# Editing a helical minibinder against an Amycolatopsis DUF3558 protein

The target is a DUF3558 family protein from an unclassified Amycolatopsis, and the sequence shown may be just one domain of it. Its binding site is formed mainly by strands and neighbouring loops, which mix small hydrophobic patches, exposed backbone and charged side chains.

Target sequence: MKWRYLKRVIVAAAVSLSVAACTGNVDGSAKPDPAPSPSSAANTSNPLSGIAPCTTLDQVVSGQGFSPAVPTVADSEHSCRVHKDVQGATPALDISLSLHDGQNYKANIRNPSQASSGSVGPRAAIEEAEPLNVKGDCDVSLEVKPNSKATVGVSTDTTDNACKTAESLAEKLEPLLPKNT

The starting binder is a 66-residue minibinder with two helices: SIEEEFEKIEELFNFIFKLLEEIVKELREAVGGNEEAIEELEILEKQIIVMKRIFMERYEKLKEAA

Folding the sequences together gives this model.
């Protein structure tokens, strides 16, 4: 429409977002995919230490049109994310994977009234809808014994879609994790 | 043209989101190895991703209406 109207709308929106942060980690460039060595890094205290978060996330979302996984800014050693833009009627998707040794899979639940326990294959799991009280957001955390977890987070158009997607991705993730023996 | 105006507006978006990314990067440097602060920064980064998605969704609807 009119330039004047558009400028007013955009300026107001820009001001509203001044506190919002940025997602464009333009360049997770040096994706360190270090080691062929599978072995001794995965010990009973730190079962996830030998698992690269970005490589794992790329495997989980393989063939679905996502950009390569990039580390998050806040937790680049443990967390990665991918993004896919809206495609026709298919909404945009943001997916994260976080791997934390030393955290129980029920740790850091922010919205307990919307959390539910369950399982993914042989693993205990907890699903948290809208952990930040915002529509379209859902986390699924999988137990990695003895006291570690892997979390898939999905952000998309509706909470139902986010949770269904997170559940589906968690099922793909589960066999890539160390066995709970 | 209308397309040129949308393009200018989108450049403004990109600048704002890039600035927010720089703020998160500066905060990441400032907090160092403080695990509690890193957890709070992770929450902030997630909130920004969600807000960007919501904003872009509404912006695209605005473009369609134009």
């Amino acid at each position: 429409m009119k330039w004047r109207y558009l400028k007013r709308v955009i300026v107001a929106a820009a001001v509203s977002l001044s506190v919002a942060a940025c997602t464009g980690n333009v360049d997770g460039s040096a994706k360190p995919d270090p080691a062929p060595s599978p072995s001794s890094a995965a010990n009973t205290s730190n079962p996830l230490s030998g698992i690269a978060p970005c490589t794992t996330l790329d495997q989980v979302v393989s063939g679905q049109g996502f950009s390569p996984a990039v580390p998050t800014v806040a937790d680049s050693e443990h967390s990665c994310r991918v993004h896919k833009d809206v495609q026709g009627a298919t909404p945009a998707l943001d997916i994260s994977l976080s791997l934390h040794d030393g955290q129980n899979y029920k740790a850091n639940i922010r919205n307990p009234s919307q959390a539910s326990s369950g399982s993914v294959g042989p693993r205990a799991a907890i699903e948290e809808a809208e952990p930040l009280n915002v529509k379209g957001d859902c986390d699924v955390s999988l137990e990695v014994k003895p006291n570690s977890k892997a979390t898939v987070g999905v952000s998309t158009d509706t909470t139902d879609n986010a949770c269904k997607t997170a559940e589906s991705l968690a099922e793909k993730l589960e066999p890539l994790l160390p066995k709970n023996t | 043209s209308i397309e040129e105006e949308f393009e200018k507006i989108e450049e403004l978006f990109n600048f704002i989101f890039k600035l927010l990314e720089e703020i998160v990067k500066e905060l990441r440097e400032a907090v160092g190895g403080n695990e509690e602060a890193i957890e709070e920064l992770e929450i902030l980064e997630k909130q920004i991703i969600v807000m960007k998605r919501i904003f872009m969704e509404r912006y695209e609807k605005l473009k369609e209406a134009a």

All structures and binding outcomes here are computer predictions, not measurements. Each mutant is compared with the parent sequence, meaning the best design up to that point. Every edit is in the binder.

## Helix 1 and the target's V73–A74 loop

What does L12M/K18Q do, given that both helix 1 residues lack steady contact with the target?

Result: Computed binding is about unchanged, and the parent sequence stays. The pose shifts, but neither M12 nor Q18 finds a lasting partner, which probably explains the indifference.

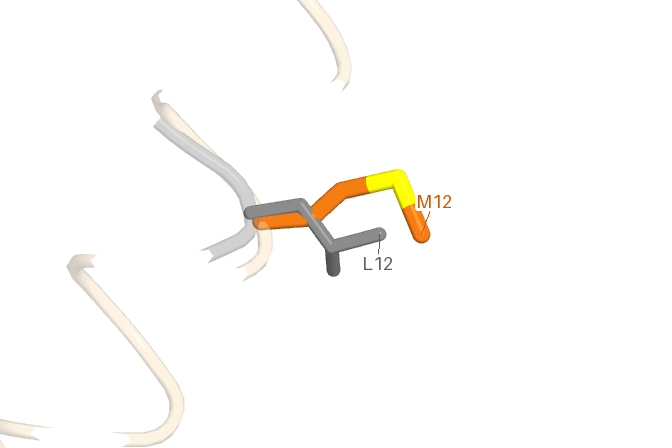
L12M, with no target residue near enough to draw; in the close-ups, the old side chain is gray, the new one orange and target residues blue. In every panel, a dashed line is a polar contact in that particular model; some don't hold up in repeat predictions, and the text doesn't count them.

How does F6M/K8R/R28M fare? In helix 1, F6 has no steady contact, K8 grazes target W3, and R28 both lies against target A74 and hydrogen-bonds to its backbone.

Result: The mutant is expected to reduce affinity and is dropped. M6 and R8 hold no contacts. M28 still rests on A74, but its side chain cannot donate the hydrogen bond, and binder L41 loses A74 as well. The missing bond is a plausible cause, though it is not tested alone.

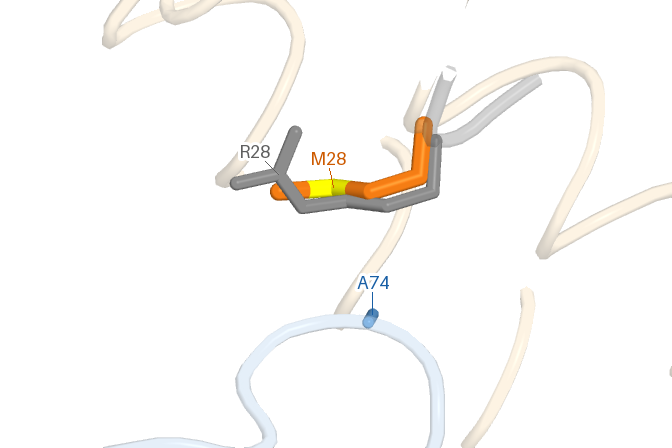
R28M beside target A74.

## Helix 2 along the strands and adjoining loops

What follows from I9V/I49M? I9 in helix 1 makes no regular contact, while I49 in helix 2 packs against target R81 and D94.

Result: There is no clear predicted change, so the edits are not kept. V9 remains free of the target, M49 touches only R81, and binder V50 slips off target V134. The exact shape of residue 49 seems to matter little.

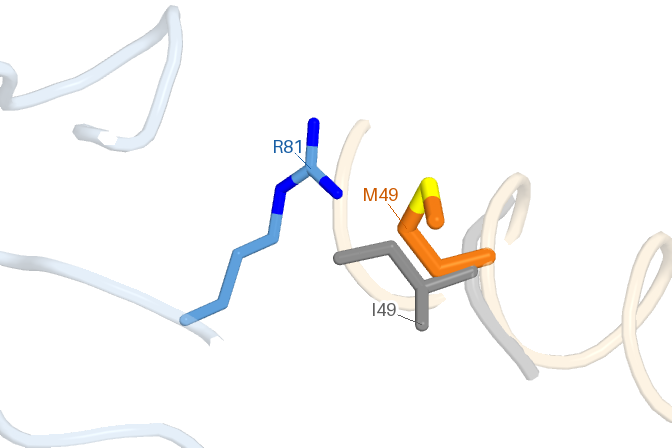
I49M beside target R81.

Does E5Q/Y59R matter, when neither E5 in helix 1 nor Y59 in helix 2 steadily touches the target?

Result: It scores level with the parent sequence, which is retained. Neither new residue engages the target, so the added positive charge apparently goes unused. Binder K25 loses target V73 without evident cost.

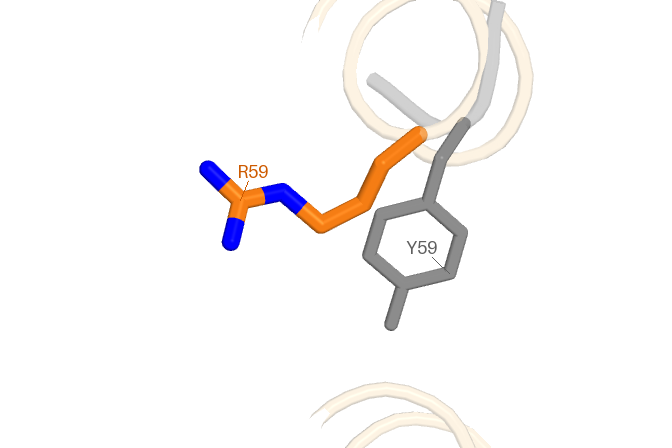
Y59R, with no target residue within drawing range.

What about L44M/R53K, both in helix 2? L44 has no steady partner. R53 hydrogen-bonds to target S155 and the backbones of K135 and T156, and also leans on T156.

Result: Computed binding goes down, and the mutant is set aside. M44 makes no contact. K53 keeps S155 and T156 and adds a salt bridge to target D137, but gives up the K135 bond. Arginine's broad guanidinium group may suit this cluster of acceptors better than lysine's single amine. Still, new contacts appear elsewhere too, so the contacts do not fully explain the loss.

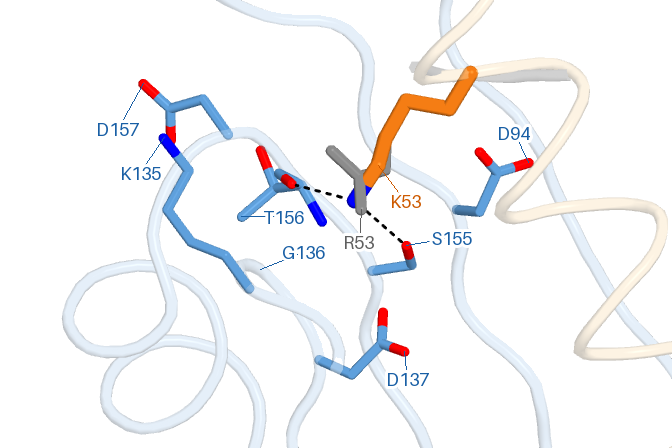
R53K among target residues including K135, D137, S155 and T156.

What happens with E21V/E45R/A66I? E21 in helix 1 and the terminal A66 lack steady contacts. E45 in helix 2 sits against target T72 and V73 and hydrogen-bonds to the backbone of V73 and A74.

Result: This is a large predicted loss, and it is rejected. The mutant cannot be placed reliably on the target. E45R is the likeliest cause: glutamate can accept hydrogen bonds from backbone amides, whereas arginine is a bulkier donor that would bring positive charge near target R81.

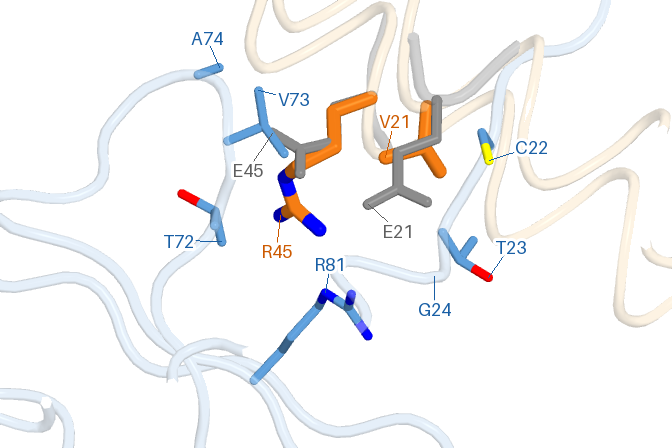
E45R and E21V laid onto the parent sequence's pose, near target T72, V73, A74 and R81.

How does R28M/R53I compare? R28 bonds to the backbone of target A74, and R53 to target K135, S155 and T156.

Result: The pair is predicted to diminish binding and is not adopted. No dependable pose emerges. Neither hydrophobic side chain can supply arginine's hydrogen bonds, so the binder plausibly loses its hold at separate ends of the site.

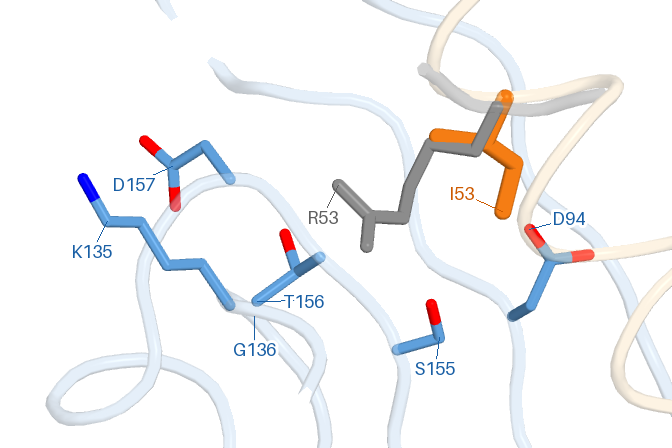
R53I laid onto the parent sequence's pose, near target K135, S155 and T156.

What is the effect of K25R/V50R? K25 in helix 1 rests on target V73, and V50 in helix 2 on target V134.

Result: The mutant is expected to enhance affinity and becomes the parent sequence. R25 keeps V73, while R50 keeps V134 and adds a salt bridge to target D137. Arginine can pack with its hydrocarbon stem and pair with an acid at its tip, which makes V50R the likelier contributor. In the shifted pose, binder E21, I38 and R53 gain target V73, D75 and A92 respectively, although R53 loses its K135 bond.

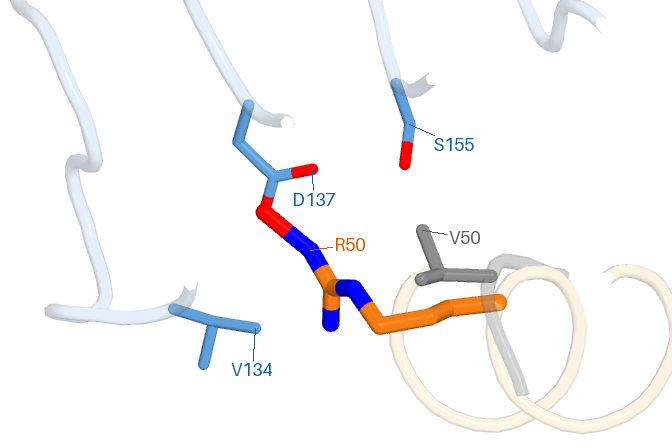
V50R with target V134, D137 and S155.

Where does L12V/E35M/E45L lead? L12 in helix 1 and E35 in helix 2 have no steady contacts, while E45 still bonds to the target's V73–A74 backbone.

Result: Computed binding falls sharply, and the edits are discarded. Again the pose is uncertain. Leucine could pack here but, like arginine, cannot accept those hydrogen bonds. Both replacements of E45 point to a need for an acceptor, though each comes with other edits.

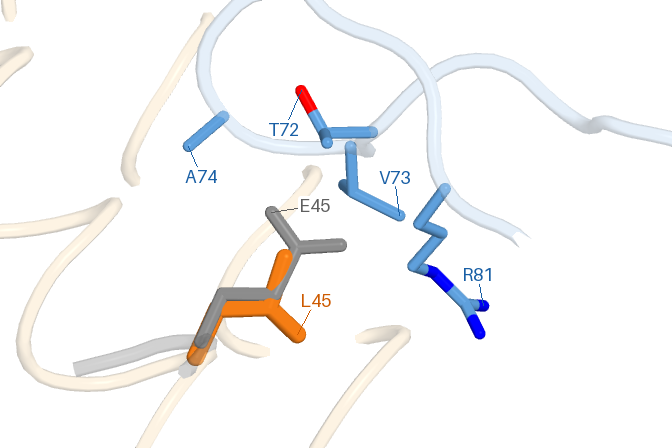
E45L laid onto the parent sequence's pose, near target T72, V73, A74 and R81.

What does I16F/I43D/I49Y bring? I16 in helix 1 has no regular partner. In helix 2, I43 packs against target R110 and L132, and I49 against R81 and D94.

Result: Predicted affinity holds roughly steady, and the parent sequence stands. F16 makes no contact. D43 forms a salt bridge with R110 and still touches L132, while Y49 retains only R81. The new charge pair may simply offset lost packing.

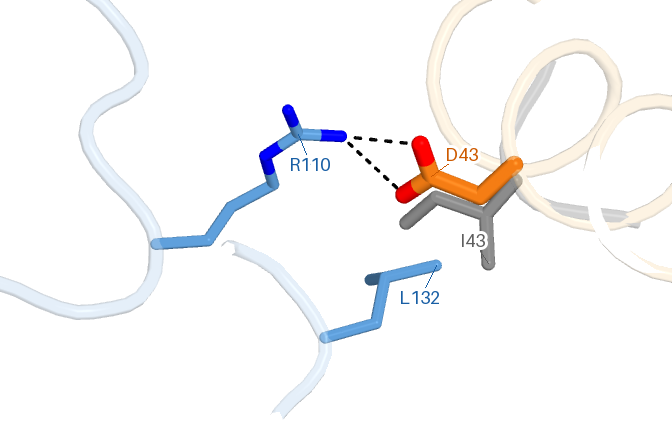
I43D with target R110 and L132.

How does the helix 2 mutant E36R/E39D/R53P do? E36 lacks steady contact, and E39 brushes target N108 and R110. R53 now packs on target A92 and T156, pairs with D94, and hydrogen-bonds to S155 and the T156 backbone.

Result: It scores far below the parent sequence and goes no further. R36 finds no partner and D39 bonds to N108, but P53 only skims D94. Binder I49 loses D94, and E57 loses its bond to A92. Proline removes arginine's network and tends to distort a helix, which probably outweighs binder R50's new contacts with S155 and T156.

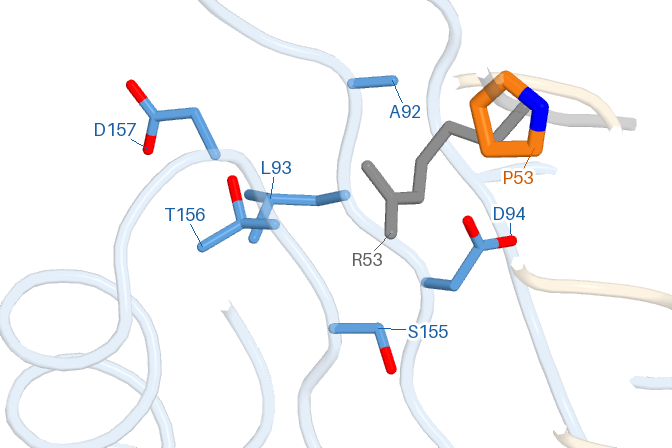
R53P near target A92, D94, S155 and T156.

## The acidic patch and the edges of the site

What comes of K46L/E57L in helix 2? K46 forms a salt bridge with target D139, and E57 lies against target A92 and hydrogen-bonds to its backbone.

Result: A predicted loss leaves the parent sequence in place. L46 packs on target D94 and S155, and L57 on V86. Both exchange a polar bond for plain packing, apparently a poor trade that new contacts elsewhere do not repay.

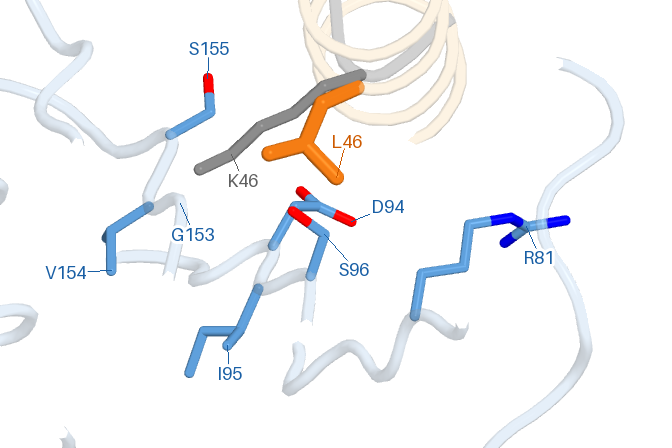
K46L near target residues including R81, D94 and S155.

And R25V/E57Y? R25 in helix 1 rests on target V73, and E57 holds the backbone of target A92.

Result: This mutant is expected to reduce affinity and is not carried forward. V25 still touches V73, though binder E21 no longer does, and Y57 has no steady contact. Both mutants that replace E57 lose the A92 hydrogen bond, suggesting that it is useful.

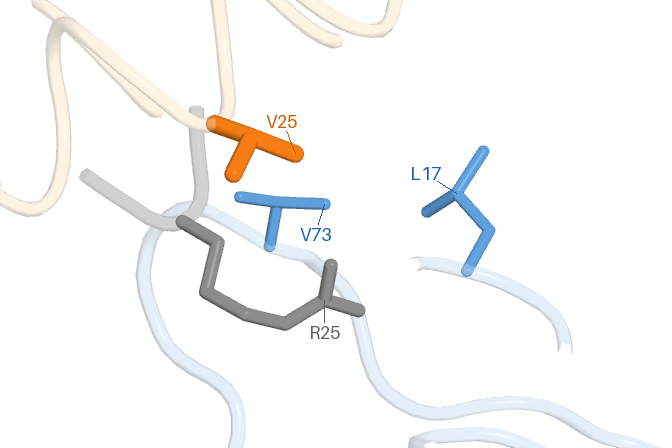
R25V with target L17 and V73.

What does L19E/N34D do? Neither L19 in helix 1 nor N34 in the connecting loop has a steady target contact.

Result: Computed binding goes up, and both edits enter the parent sequence. Neither acid makes a lasting contact in this model. Binder V24 gains target A74 as L41 loses it, so the contacts leave the gain unexplained.

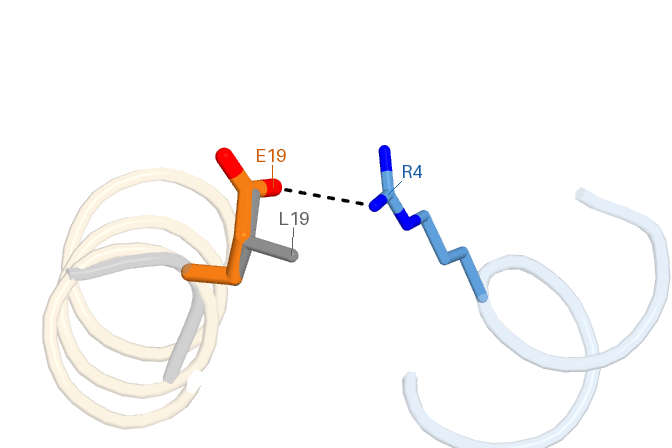
L19E with target R4.

How does L12E/K46R/E60Y fare? L12 in helix 1 and E60 in helix 2 lack steady partners, while K46 pairs with target D139.

Result: The mutant is predicted to boost binding and becomes the parent sequence. E12 stays out of contact. R46 forms salt bridges with both D137 and D139, and Y60 packs against target D85 and V86. Binder R53 adds packing on D94 but loses its S155 bond. Wider charge pairing and the new aromatic contact may both help, and their shares cannot be separated.

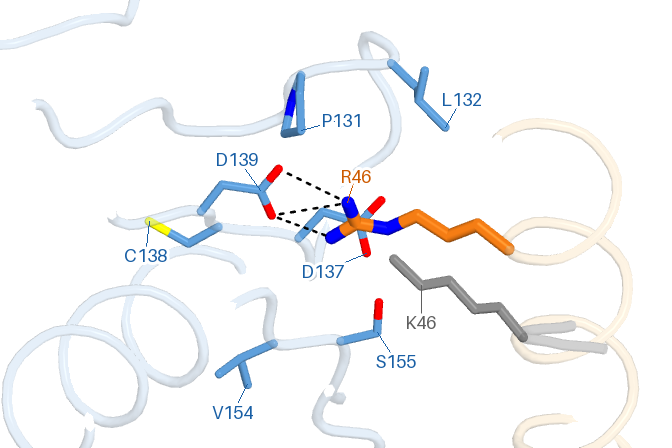
K46R among target residues including L132, D137 and D139.

What happens with E39Y/I49H in helix 2? E39 now has a salt bridge to target R110, and I49 packs against R81 and D94.

Result: The mutant scores about even with the parent sequence and is not kept. Y39 packs on target N108 and R110 and bonds to the N108 backbone. H49 packs on R81 and hydrogen-bonds to it, while binder E45 loses a salt bridge to that same residue. These exchanges seem to cancel.

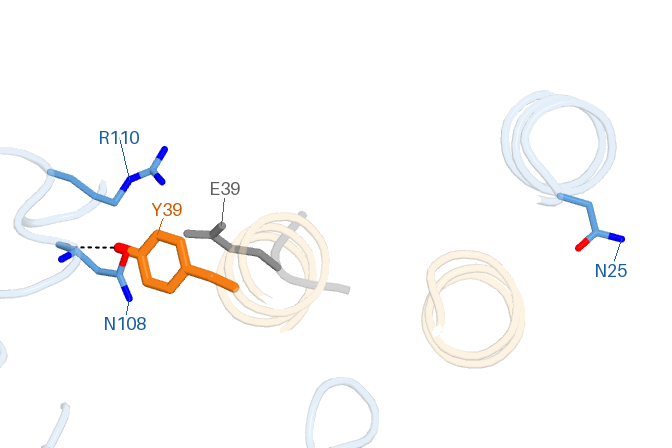
E39Y with target N25, N108 and R110.

## The resulting interface

The best design carries L12E/L19E/K25R/N34D/K46R/V50R/E60Y: SIEEEFEKIEEEFNFIFKELEEIVRELREAVGGDEEAIEELEILERQIIRMKRIFMERYYKLKEAA

It scores far above the starting binder, and its predicted interface is confident. In this model, binder E19 forms a salt bridge with target R8, a possible benefit that was not evident when the edit was made.

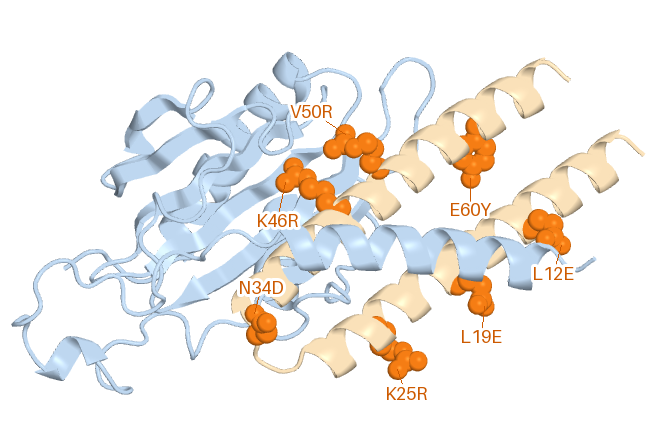
The whole final complex, with the target pale blue, the binder pale orange and side chains that differ from the start as orange spheres.

## What the target wants from a binder

At the target's T72–A74 loop, the predictions favor backbone hydrogen bonds from binder E45 and R28, with V24 and R25 packing alongside. Across the acidic patch, they favor arginines: R46 for target D137 and D139, R50 for V134 and D137, and R53 for D94 and T156. Further along, binder E57 holds the target's A92 backbone, and Y60 offers an aromatic surface to D85 and V86.

Binder positions 39, 43 and 49 appear more permissive. Position 39 accepts glutamate or tyrosine, 43 isoleucine or aspartate, and 49 isoleucine, methionine, tyrosine or histidine.

Because edits come in groups, individual roles remain inferences. Even so, the predictions argue against hydrophobic replacements at binder positions 28, 45, 46, 53 and 57, against reversing the charge at 45, and against lysine or proline at 53.